# A nanobody against the helical face of a DUF1843 protein

A helical surface that mixes hydrocarbon with charged groups poses a problem of balance. A binder can gain by covering nonpolar side chains, but it pays for any charge it takes out of water without supplying a partner. The surface in this case belongs to a DUF1843 domain-containing protein from a Hyphomicrobiales bacterium, and the binder is a 122-residue nanobody.

Target sequence: MPRAFDPETVKIIALAYDSAWHEIEAASAKPMSPAQRTKASAELTKHLLAAVEGGERDPDKLRLIALESMKTK

Starting nanobody: QVQLQESGGGSVQAGGSLKLSCAASGRTSGIRGMGWFRQAPGQDREFVATIFNPGMILYADSVKGRFTISRDNAKNTGYLQMNSLKPEDTAVYYCAAVVSLDGNPSNLDIYWGQGTQVTVSS

Modelled complex:
């Protein structure tokens, strides 16, 4: 069973996801289409989970790691 | 504060389906996400699935491909569609809500429902 998904870790992921998503939306020149939102959300989730599996638990660091990973495509 | 009411639990044969619902009431504007955990006798509570605003969805590996989490924001209700059920899915399923306190996005807590029994027979 992955330790990354205990209730406390779920709260940390929620904080990081919410703050990162707000930055992504704020940086968009136009509102994203439903398909763009789905793709961006999936990418953000993937990077957040990778950082959490790597042991990171600070919501601010998780946000920064995920946002930087989104840029390197 | 937020109150959560689960429904939809019951008994089914292996391979069957159930759909769980979790209705939220109270200060629902603070809900950032909803999810499901489960607990079998003698085990710790186990993560099943969660859906965060605006659209992050996570599943435990053991349920991925069989369970689908969704929500109806107008009704403040979360759902868990459970297909291809196995005896190992037998547990009490708890709804959870991740809620911001006092309008502070950095101050989150988890509210729990009372649980609903799911029993899967061979």
């Amino acid at each position: 069973m992955p330790r990354a998904f205990d209730p406390e870790t779920v709260k940390i992921i929620a904080l990081a996801y919410d703050s990162a998503w707000h930055e992504i939306e704020a940086a968009s020149a136009k509102p994203m289409s439903p398909a763009q939102r789905t793709k961006a959300s999936a990418e953000l989730t993937k990077h957040l989970l990778a950082a959490v599996e790597g042991g990171e638990r600070d919501p601010d660091k998780l946000r920064l790691i995920a946002l930087e990973s989104m840029k390197t495509k | 504060q937020v109150q959560l009411q689960e429904s939809g639990g019951g008994s089914v044969q292996a391979g069957g389906s159930l759909k769980l619902s979790c209705a939220a009431s109270g200060r629902t504007s603070g809900i950032r996400g909803m999810g499901w955990f489960r607990q079998a006798p003698g085990q710790d509570r186990e993560f099943v699935a969660t859906i965060f605003n605006p659209g992050m969805i996570l599943y435990a590996d053991s349920v991925k491909g069989r369970f689908t989490i969704s929500r109806d924001n107008a009704k403040n209700t979360g759902y868990l569609q459970m297909n291809s059920l196995k005896p190992e899915d037998t547990a009490v399923y708890y709804c959870a809500a991740v809620v911001s306190l006092d309008g502070n996005p950095s101050n989150l807590d988890i509210y729990w429902g009372q649980g609903t029994q799911v029993t899967v027979s061979s």

Every structure and effect described here comes from computational prediction, with nothing measured. Numbering is sequential along each chain, without an antibody scheme.

At the start, the nanobody's framework residues F37, F47 and W112 cover the target's N-terminal stretch around F5, P7 and V10. CDR2 lies across target I13, A14, Y17, W21, T45 and L49, while CDR3 meets target K11 and L15. In CDR1, R32 forms a salt bridge with target D18. All changes are in the nanobody, and each mutant is compared with the parent sequence, the best design up to that point.

## F52Y+P54G+M56Y

F52Y+P54G+M56Y is predicted to be severely damaging. In the parent, these CDR2 residues surround target Y17, with F52 also reaching target V10 and A14, and M56 target I13 and T45. The mutant has no reliable modelled placement. Adding hydroxyls to a nonpolar interface could be costly, as could replacing rigid proline with glycine.

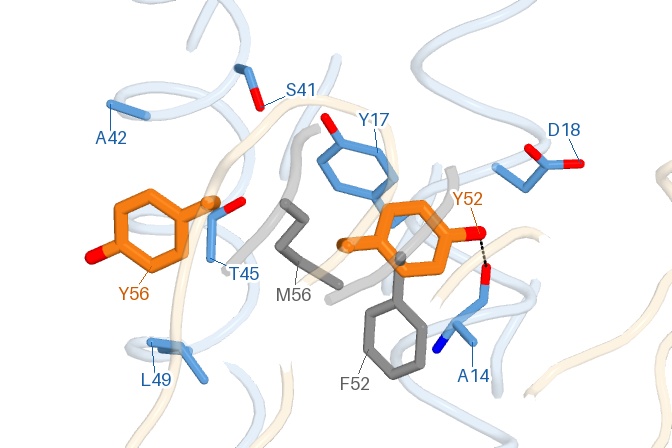
M56Y and F52Y near target A14, Y17 and T45, with old side chains gray, new ones orange and target residues blue. The close-ups each come from a single predicted structure, whose polar contacts are dashed; some don't hold up in repeat predictions, and the text doesn't count them.

## R32S+L58R

The calculation strongly disfavors R32S+L58R. Serine cannot keep the salt bridge to target D18, and arginine puts a charge where CDR2's L58 lay against target I13 and L49. With no trustworthy complex to inspect, either change could be responsible.

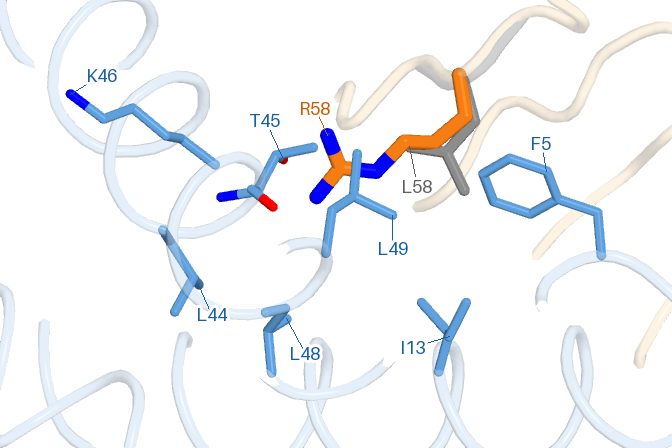
L58R, laid onto the earlier design's pose, beside target F5, I13 and L49.

## I57S+L108Q

I57S+L108Q is a poorer predicted binder. I57 in CDR2 has no consistent contact with the target, whereas L108 in CDR3 covers target K11, A14 and L15. An amide may suit that patch less well than leucine, but the mutant's placement is uncertain and serine could also unsettle CDR2.

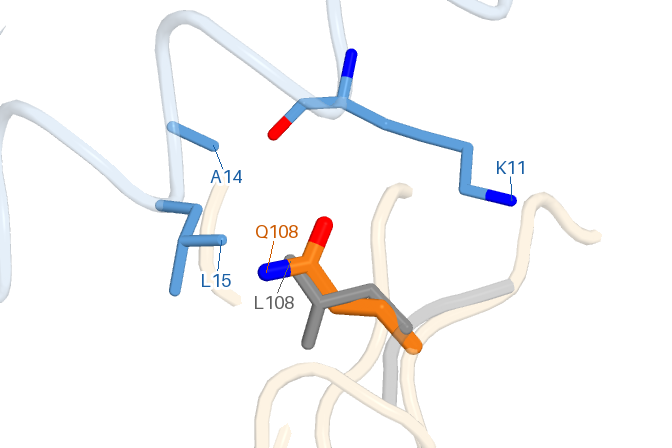
L108Q beside target K11, A14 and L15.

## F52I+V98T

F52I+V98T is predicted to be tolerated, with no clear gain. Isoleucine keeps the contact with target A14 but gives up the ring's reach to target V10 and Y17. Meanwhile CDR3's position 98 goes from grazing target A14 to resting on target K11, and nanobody T50 meets target V10. These gains may offset the loss. The parent is kept.

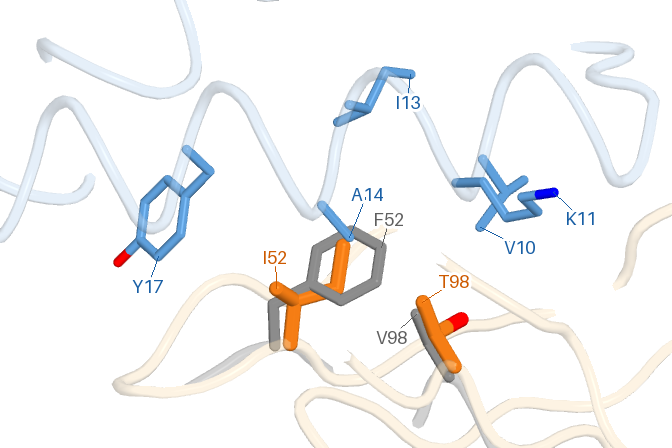
F52I and V98T near target V10, K11, A14 and Y17.

## M56L+L58K+I110F

M56L+L58K+I110F is a much poorer predicted binder. The changes alter the cover over target I13, Y17, T45 and L49, along with the contact of CDR3's I110 with target P7 and K11. No dependable arrangement emerges. A charge at position 58 is again suspect, although the larger ring at 110 may also fit badly.

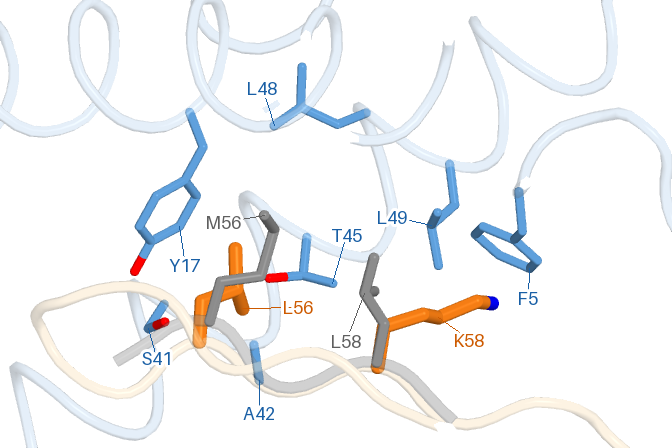
M56L and L58K, laid onto the earlier design's pose, near target Y17, T45 and L49.

## L58Q+L108I

L58Q+L108I is heavily disfavored by the calculation, which cannot settle on a complex. Glutamine brings polarity without charge to the spot beside target I13 and L49, and isoleucine shifts the branch point of the side chain facing target L15. Arginine, lysine and glutamine at 58 all accompany large losses, suggesting a need for hydrocarbon there, though none is tested alone.

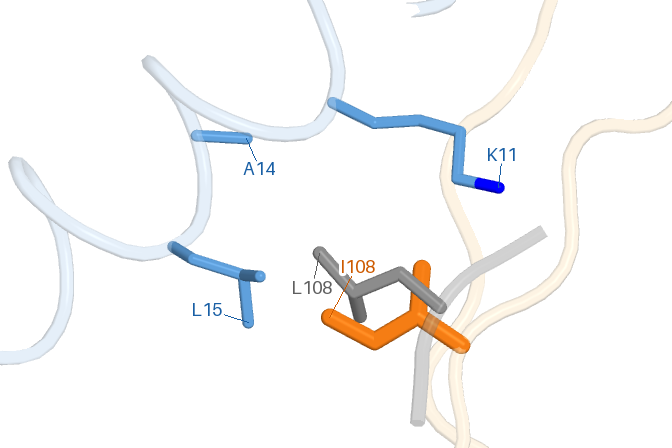
L108I, laid onto the earlier design's pose, beside target K11, A14 and L15.

## P54Y+M56L+S106R

P54Y+M56L+S106R leaves predicted binding about level, and the parent stays. Tyrosine takes over proline's contacts with target Y17 and W21. L56 keeps target Y17 and T45 but loses I13, which nanobody F52 picks up, and the backbone hydrogen bond to target Y17 disappears. In CDR3, R106 trades a faint touch on target L15 for a salt bridge with target D60.

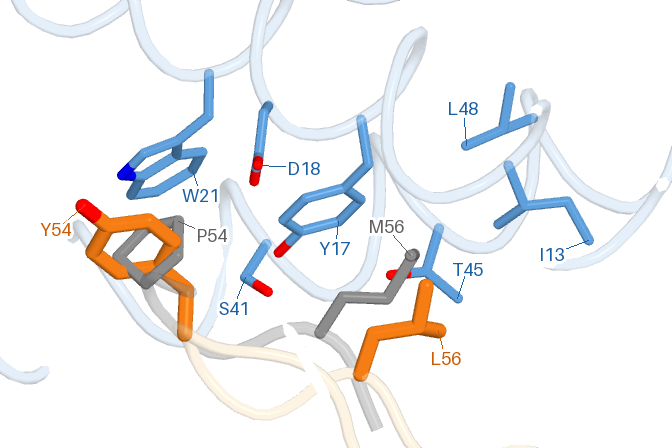
M56L and P54Y near target I13, Y17, W21 and T45.

## G33A+V98F

G33A+V98F is predicted to be advantageous and becomes the parent sequence. Where valine only grazed target A14, F98 lies against target V10 and K11, and A33 in CDR1 adds a light touch on target A14. Nanobody T50 gains target V10, and target I13 passes from M56 to F52. The ring plausibly fills spare room beside the helix, since lysine's long stem offers nonpolar surface, but alanine may contribute too.

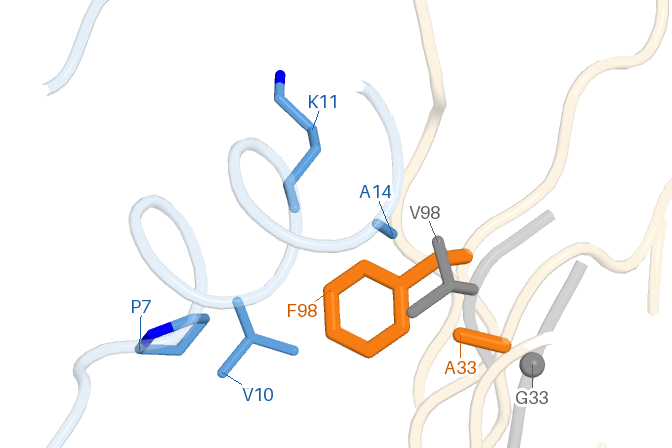
V98F and G33A near target V10, K11 and A14.

## G55Y+M56F

The calculation treats G55Y+M56F as roughly neutral, so it is not adopted. G55 has no lasting contact in this parent, while Y55 reaches target R37 and T38 and makes a backbone hydrogen bond with target S41. F56 adds target I13 to methionine's Y17 and T45. However, nanobody F52 loses target I13 and P54 loses target Y17, which may cancel the benefit.

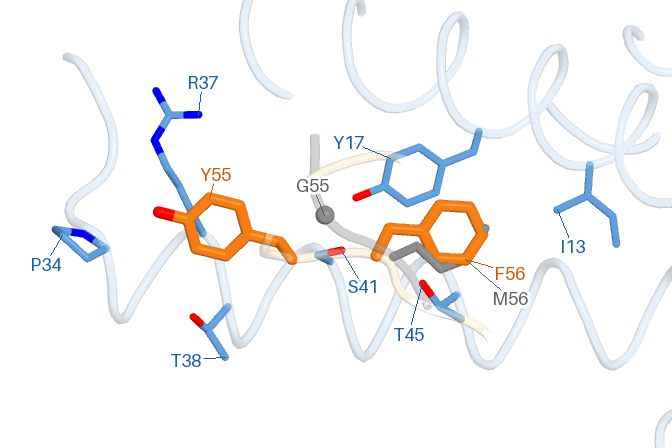
M56F and G55Y near target I13, Y17, R37, T38 and S41.

## P54R+S106N

P54R+S106N is tolerated in the prediction but does not displace the parent. R54 retains proline's contacts with target Y17 and W21, adding a backbone hydrogen bond with Y17 and salt bridges to target D18 and E25. N106 skims target L15 as serine did. Exposed ion pairs may simply return little more than the cost of displacing water.

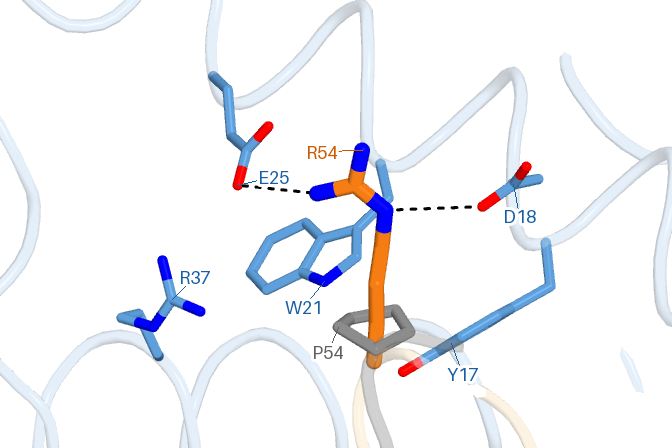
P54R among target Y17, D18, W21 and E25.

## R32I+G55Y+M56F

R32I+G55Y+M56F is a better predicted binder and is carried forward. I32 exchanges the salt bridge for close contact with target A14 and D18. Y55 again meets target R37, T38 and S41, and F56 now spans target I13, Y17, T45 and L49. Nanobody N53 hydrogen-bonds to target Y17 as P54 withdraws from it.

Because G55Y+M56F is neutral on the same parent, R32I makes the difference in this setting. Covering the small target A14 with hydrocarbon appears to be worth more than the ion pair.

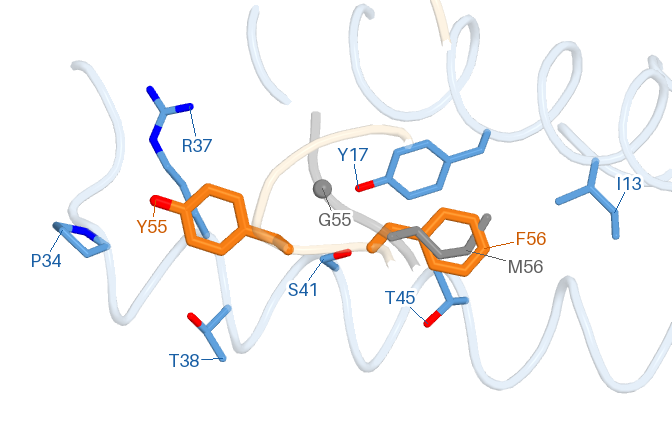
M56F and G55Y near target Y17, R37, T38, S41 and T45.

## N53G+D109K

The calculation favors N53G+D109K, making it the new parent. Glycine gives up CDR2's hydrogen bond from N53 to target Y17, and position 109 in CDR3 has no regular target contact as either aspartate or lysine. Elsewhere, nanobody F52 gains target V10 and L58 gains target F5. The loop may seat itself better, but contacts at the changed positions do not explain the gain.

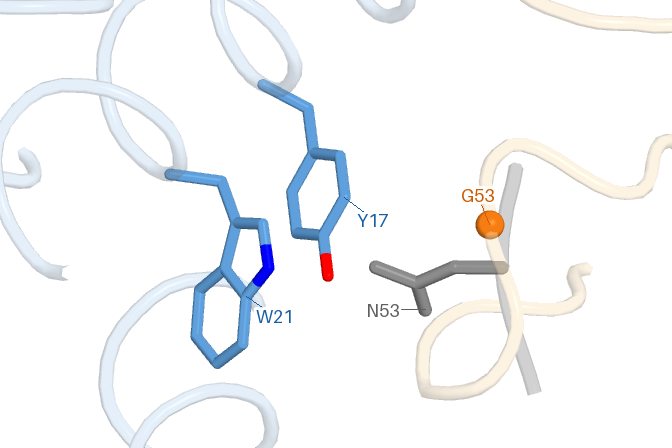
N53G near target Y17 and W21.

## Y55H+F56I+F98M

A far poorer predicted binder results from Y55H+F56I+F98M. H55 only brushes target T38, losing tyrosine's hold on target R37 and S41. I56 meets target Y17, S41 and T45 but no longer I13 or L49, and nanobody F52 leaves target V10 and A14. Since M98 preserves the contacts with target V10 and K11, the smaller CDR2 side chains are the likelier cause.

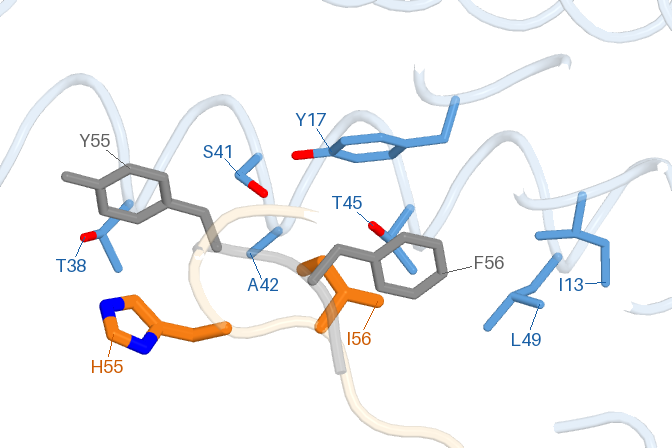
F56I and Y55H near target I13, Y17, T38, S41 and L49.

## T50I+F52L+L108I

T50I+F52L+L108I is predicted to be very damaging. I50 still meets target V10, and I108 still meets target K11 and L15. L52 keeps target A14 and Y17 but loses V10 and I13, while nanobody F56 slips from target L49. Thinner packing may matter, but the earlier tolerance of F52I+V98T cautions against blaming the missing ring alone.

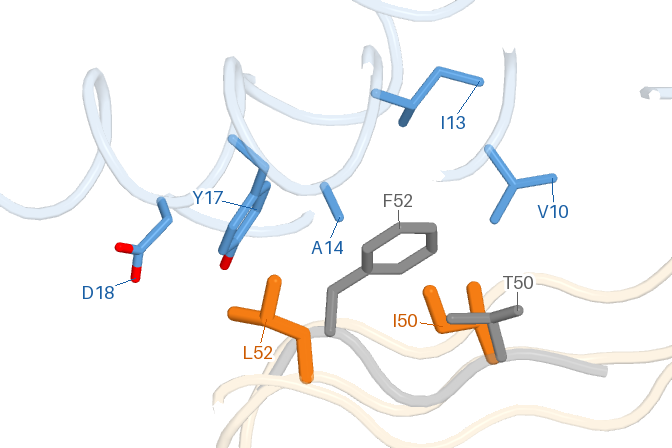
F52L and T50I near target V10, I13, A14 and Y17.

## I32R+F56Y+L108Q

I32R+F56Y+L108Q is strongly disfavored by the calculation. R32 restores the salt bridge to target D18 at the expense of target A14, and Q108 keeps leucine's partners, target K11 and L15. Y56 retains only target T45, giving up I13, Y17 and L49. Its hydroxyl may be hard to accommodate in that largely nonpolar groove, although all the changes add polarity.

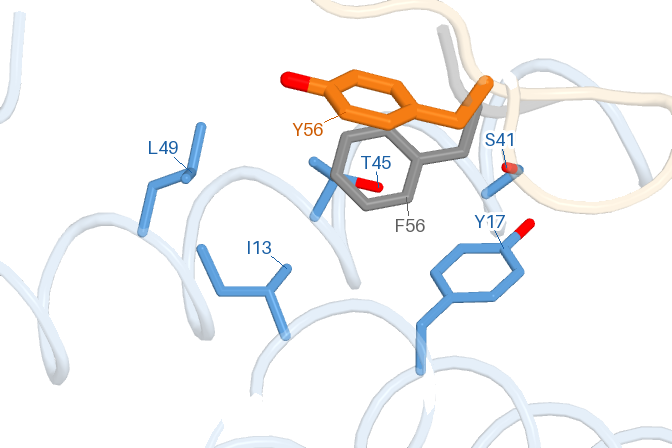
F56Y among target I13, Y17, T45 and L49.

## Y55N+F98L

For Y55N+F98L, the predicted damage is severe. The mutant removes the ring lying on target R37 and T38 and the one against target V10 and K11. Shorter side chains could leave both patches poorly covered, but the modelled complex is too uncertain to show this.

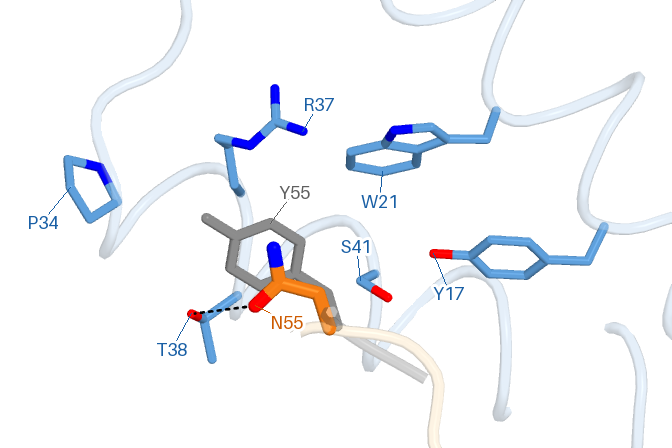
Y55N near target R37, T38 and S41.

## I32R+F56L

I32R+F56L gives a much poorer predicted binder. R32 again pairs with target D18 and leaves A14, while L56 holds target Y17 and T45 without reaching I13 or L49. Nanobody F52 loses target Y17, L58 loses target F5, and Y55 touches target S41 without its hydrogen bond. Leucine at 56 is tolerated in an earlier mutant, so its cost, if any, seems to depend on its neighbors.

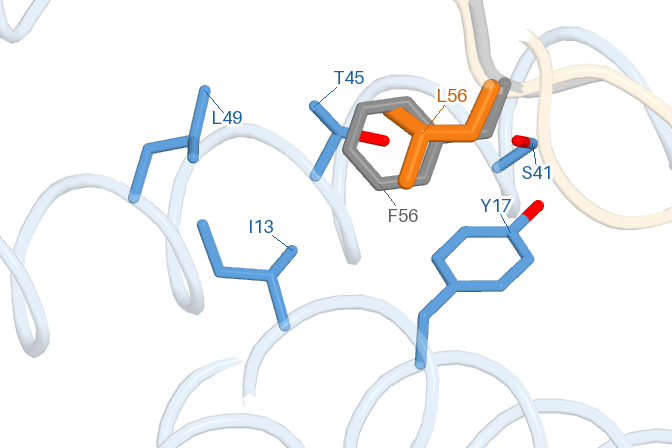
F56L among target I13, Y17, T45 and L49.

## F52S+F56M

The calculation weighs heavily against F52S+F56M. Serine barely reaches target A14 and Y17, where phenylalanine covered both along with V10 and I13. M56 keeps target I13, Y17 and T45 but loses L49. A side chain as small as serine probably leaves a gap at the center of the interface, with methionine's share of the loss unresolved.

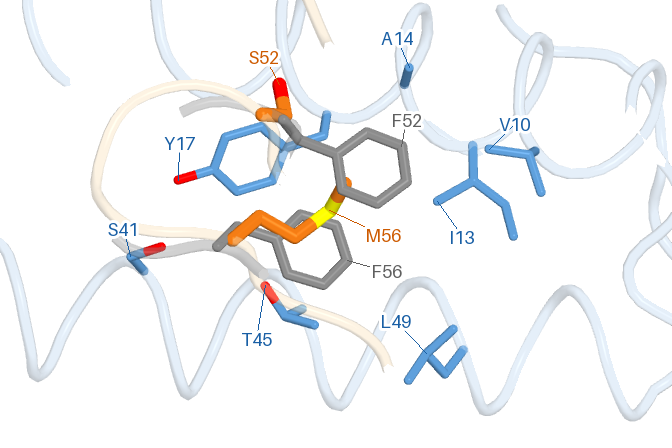
F56M and F52S near target V10, I13, A14, Y17 and L49.

## What the target asks of a binder

The best design combines R32I+G33A+N53G+G55Y+M56F+V98F+D109K. It is a far better predicted binder than the starting nanobody, and its interface is modelled with confidence.

Final nanobody: QVQLQESGGGSVQAGGSLKLSCAASGRTSGIIAMGWFRQAPGQDREFVATIFGPYFILYADSVKGRFTISRDNAKNTGYLQMNSLKPEDTAVYYCAAFVSLDGNPSNLKIYWGQGTQVTVSS

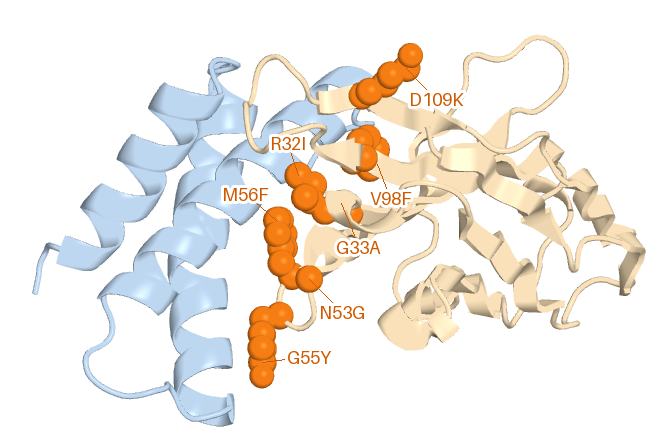
The whole final complex, with the target pale blue, the binder pale orange and side chains that differ from the start as orange spheres.

The predictions favor continuous nonpolar cover over target V10, I13, A14 and Y17, extending to T45 and L49. Phenylalanines at nanobody positions 52 and 56 carry this center. F98 covers target V10 and K11, Y55 extends the interface to target R37, T38 and S41, and isoleucine is preferred to arginine at 32, beside target A14 and D18.

Around them, the best design retains hydrophobic L58 against target F5 and L49, L108 against target K11 and L15, and F37, F47, I110 and W112 over the target's N-terminal stretch. Position 54 is permissive, accepting tyrosine or arginine in the mutants tried.

The calculation disfavors mutants with polar residues at 58, glutamine or isoleucine at 108, tyrosine at 56, or smaller replacements for the final rings at 52, 55, 56 and 98. These changes always come in combination, so each warning is an inference. Added salt bridges bring no clear predicted gain, and the predictions lean instead toward close, well-shaped hydrophobic contact.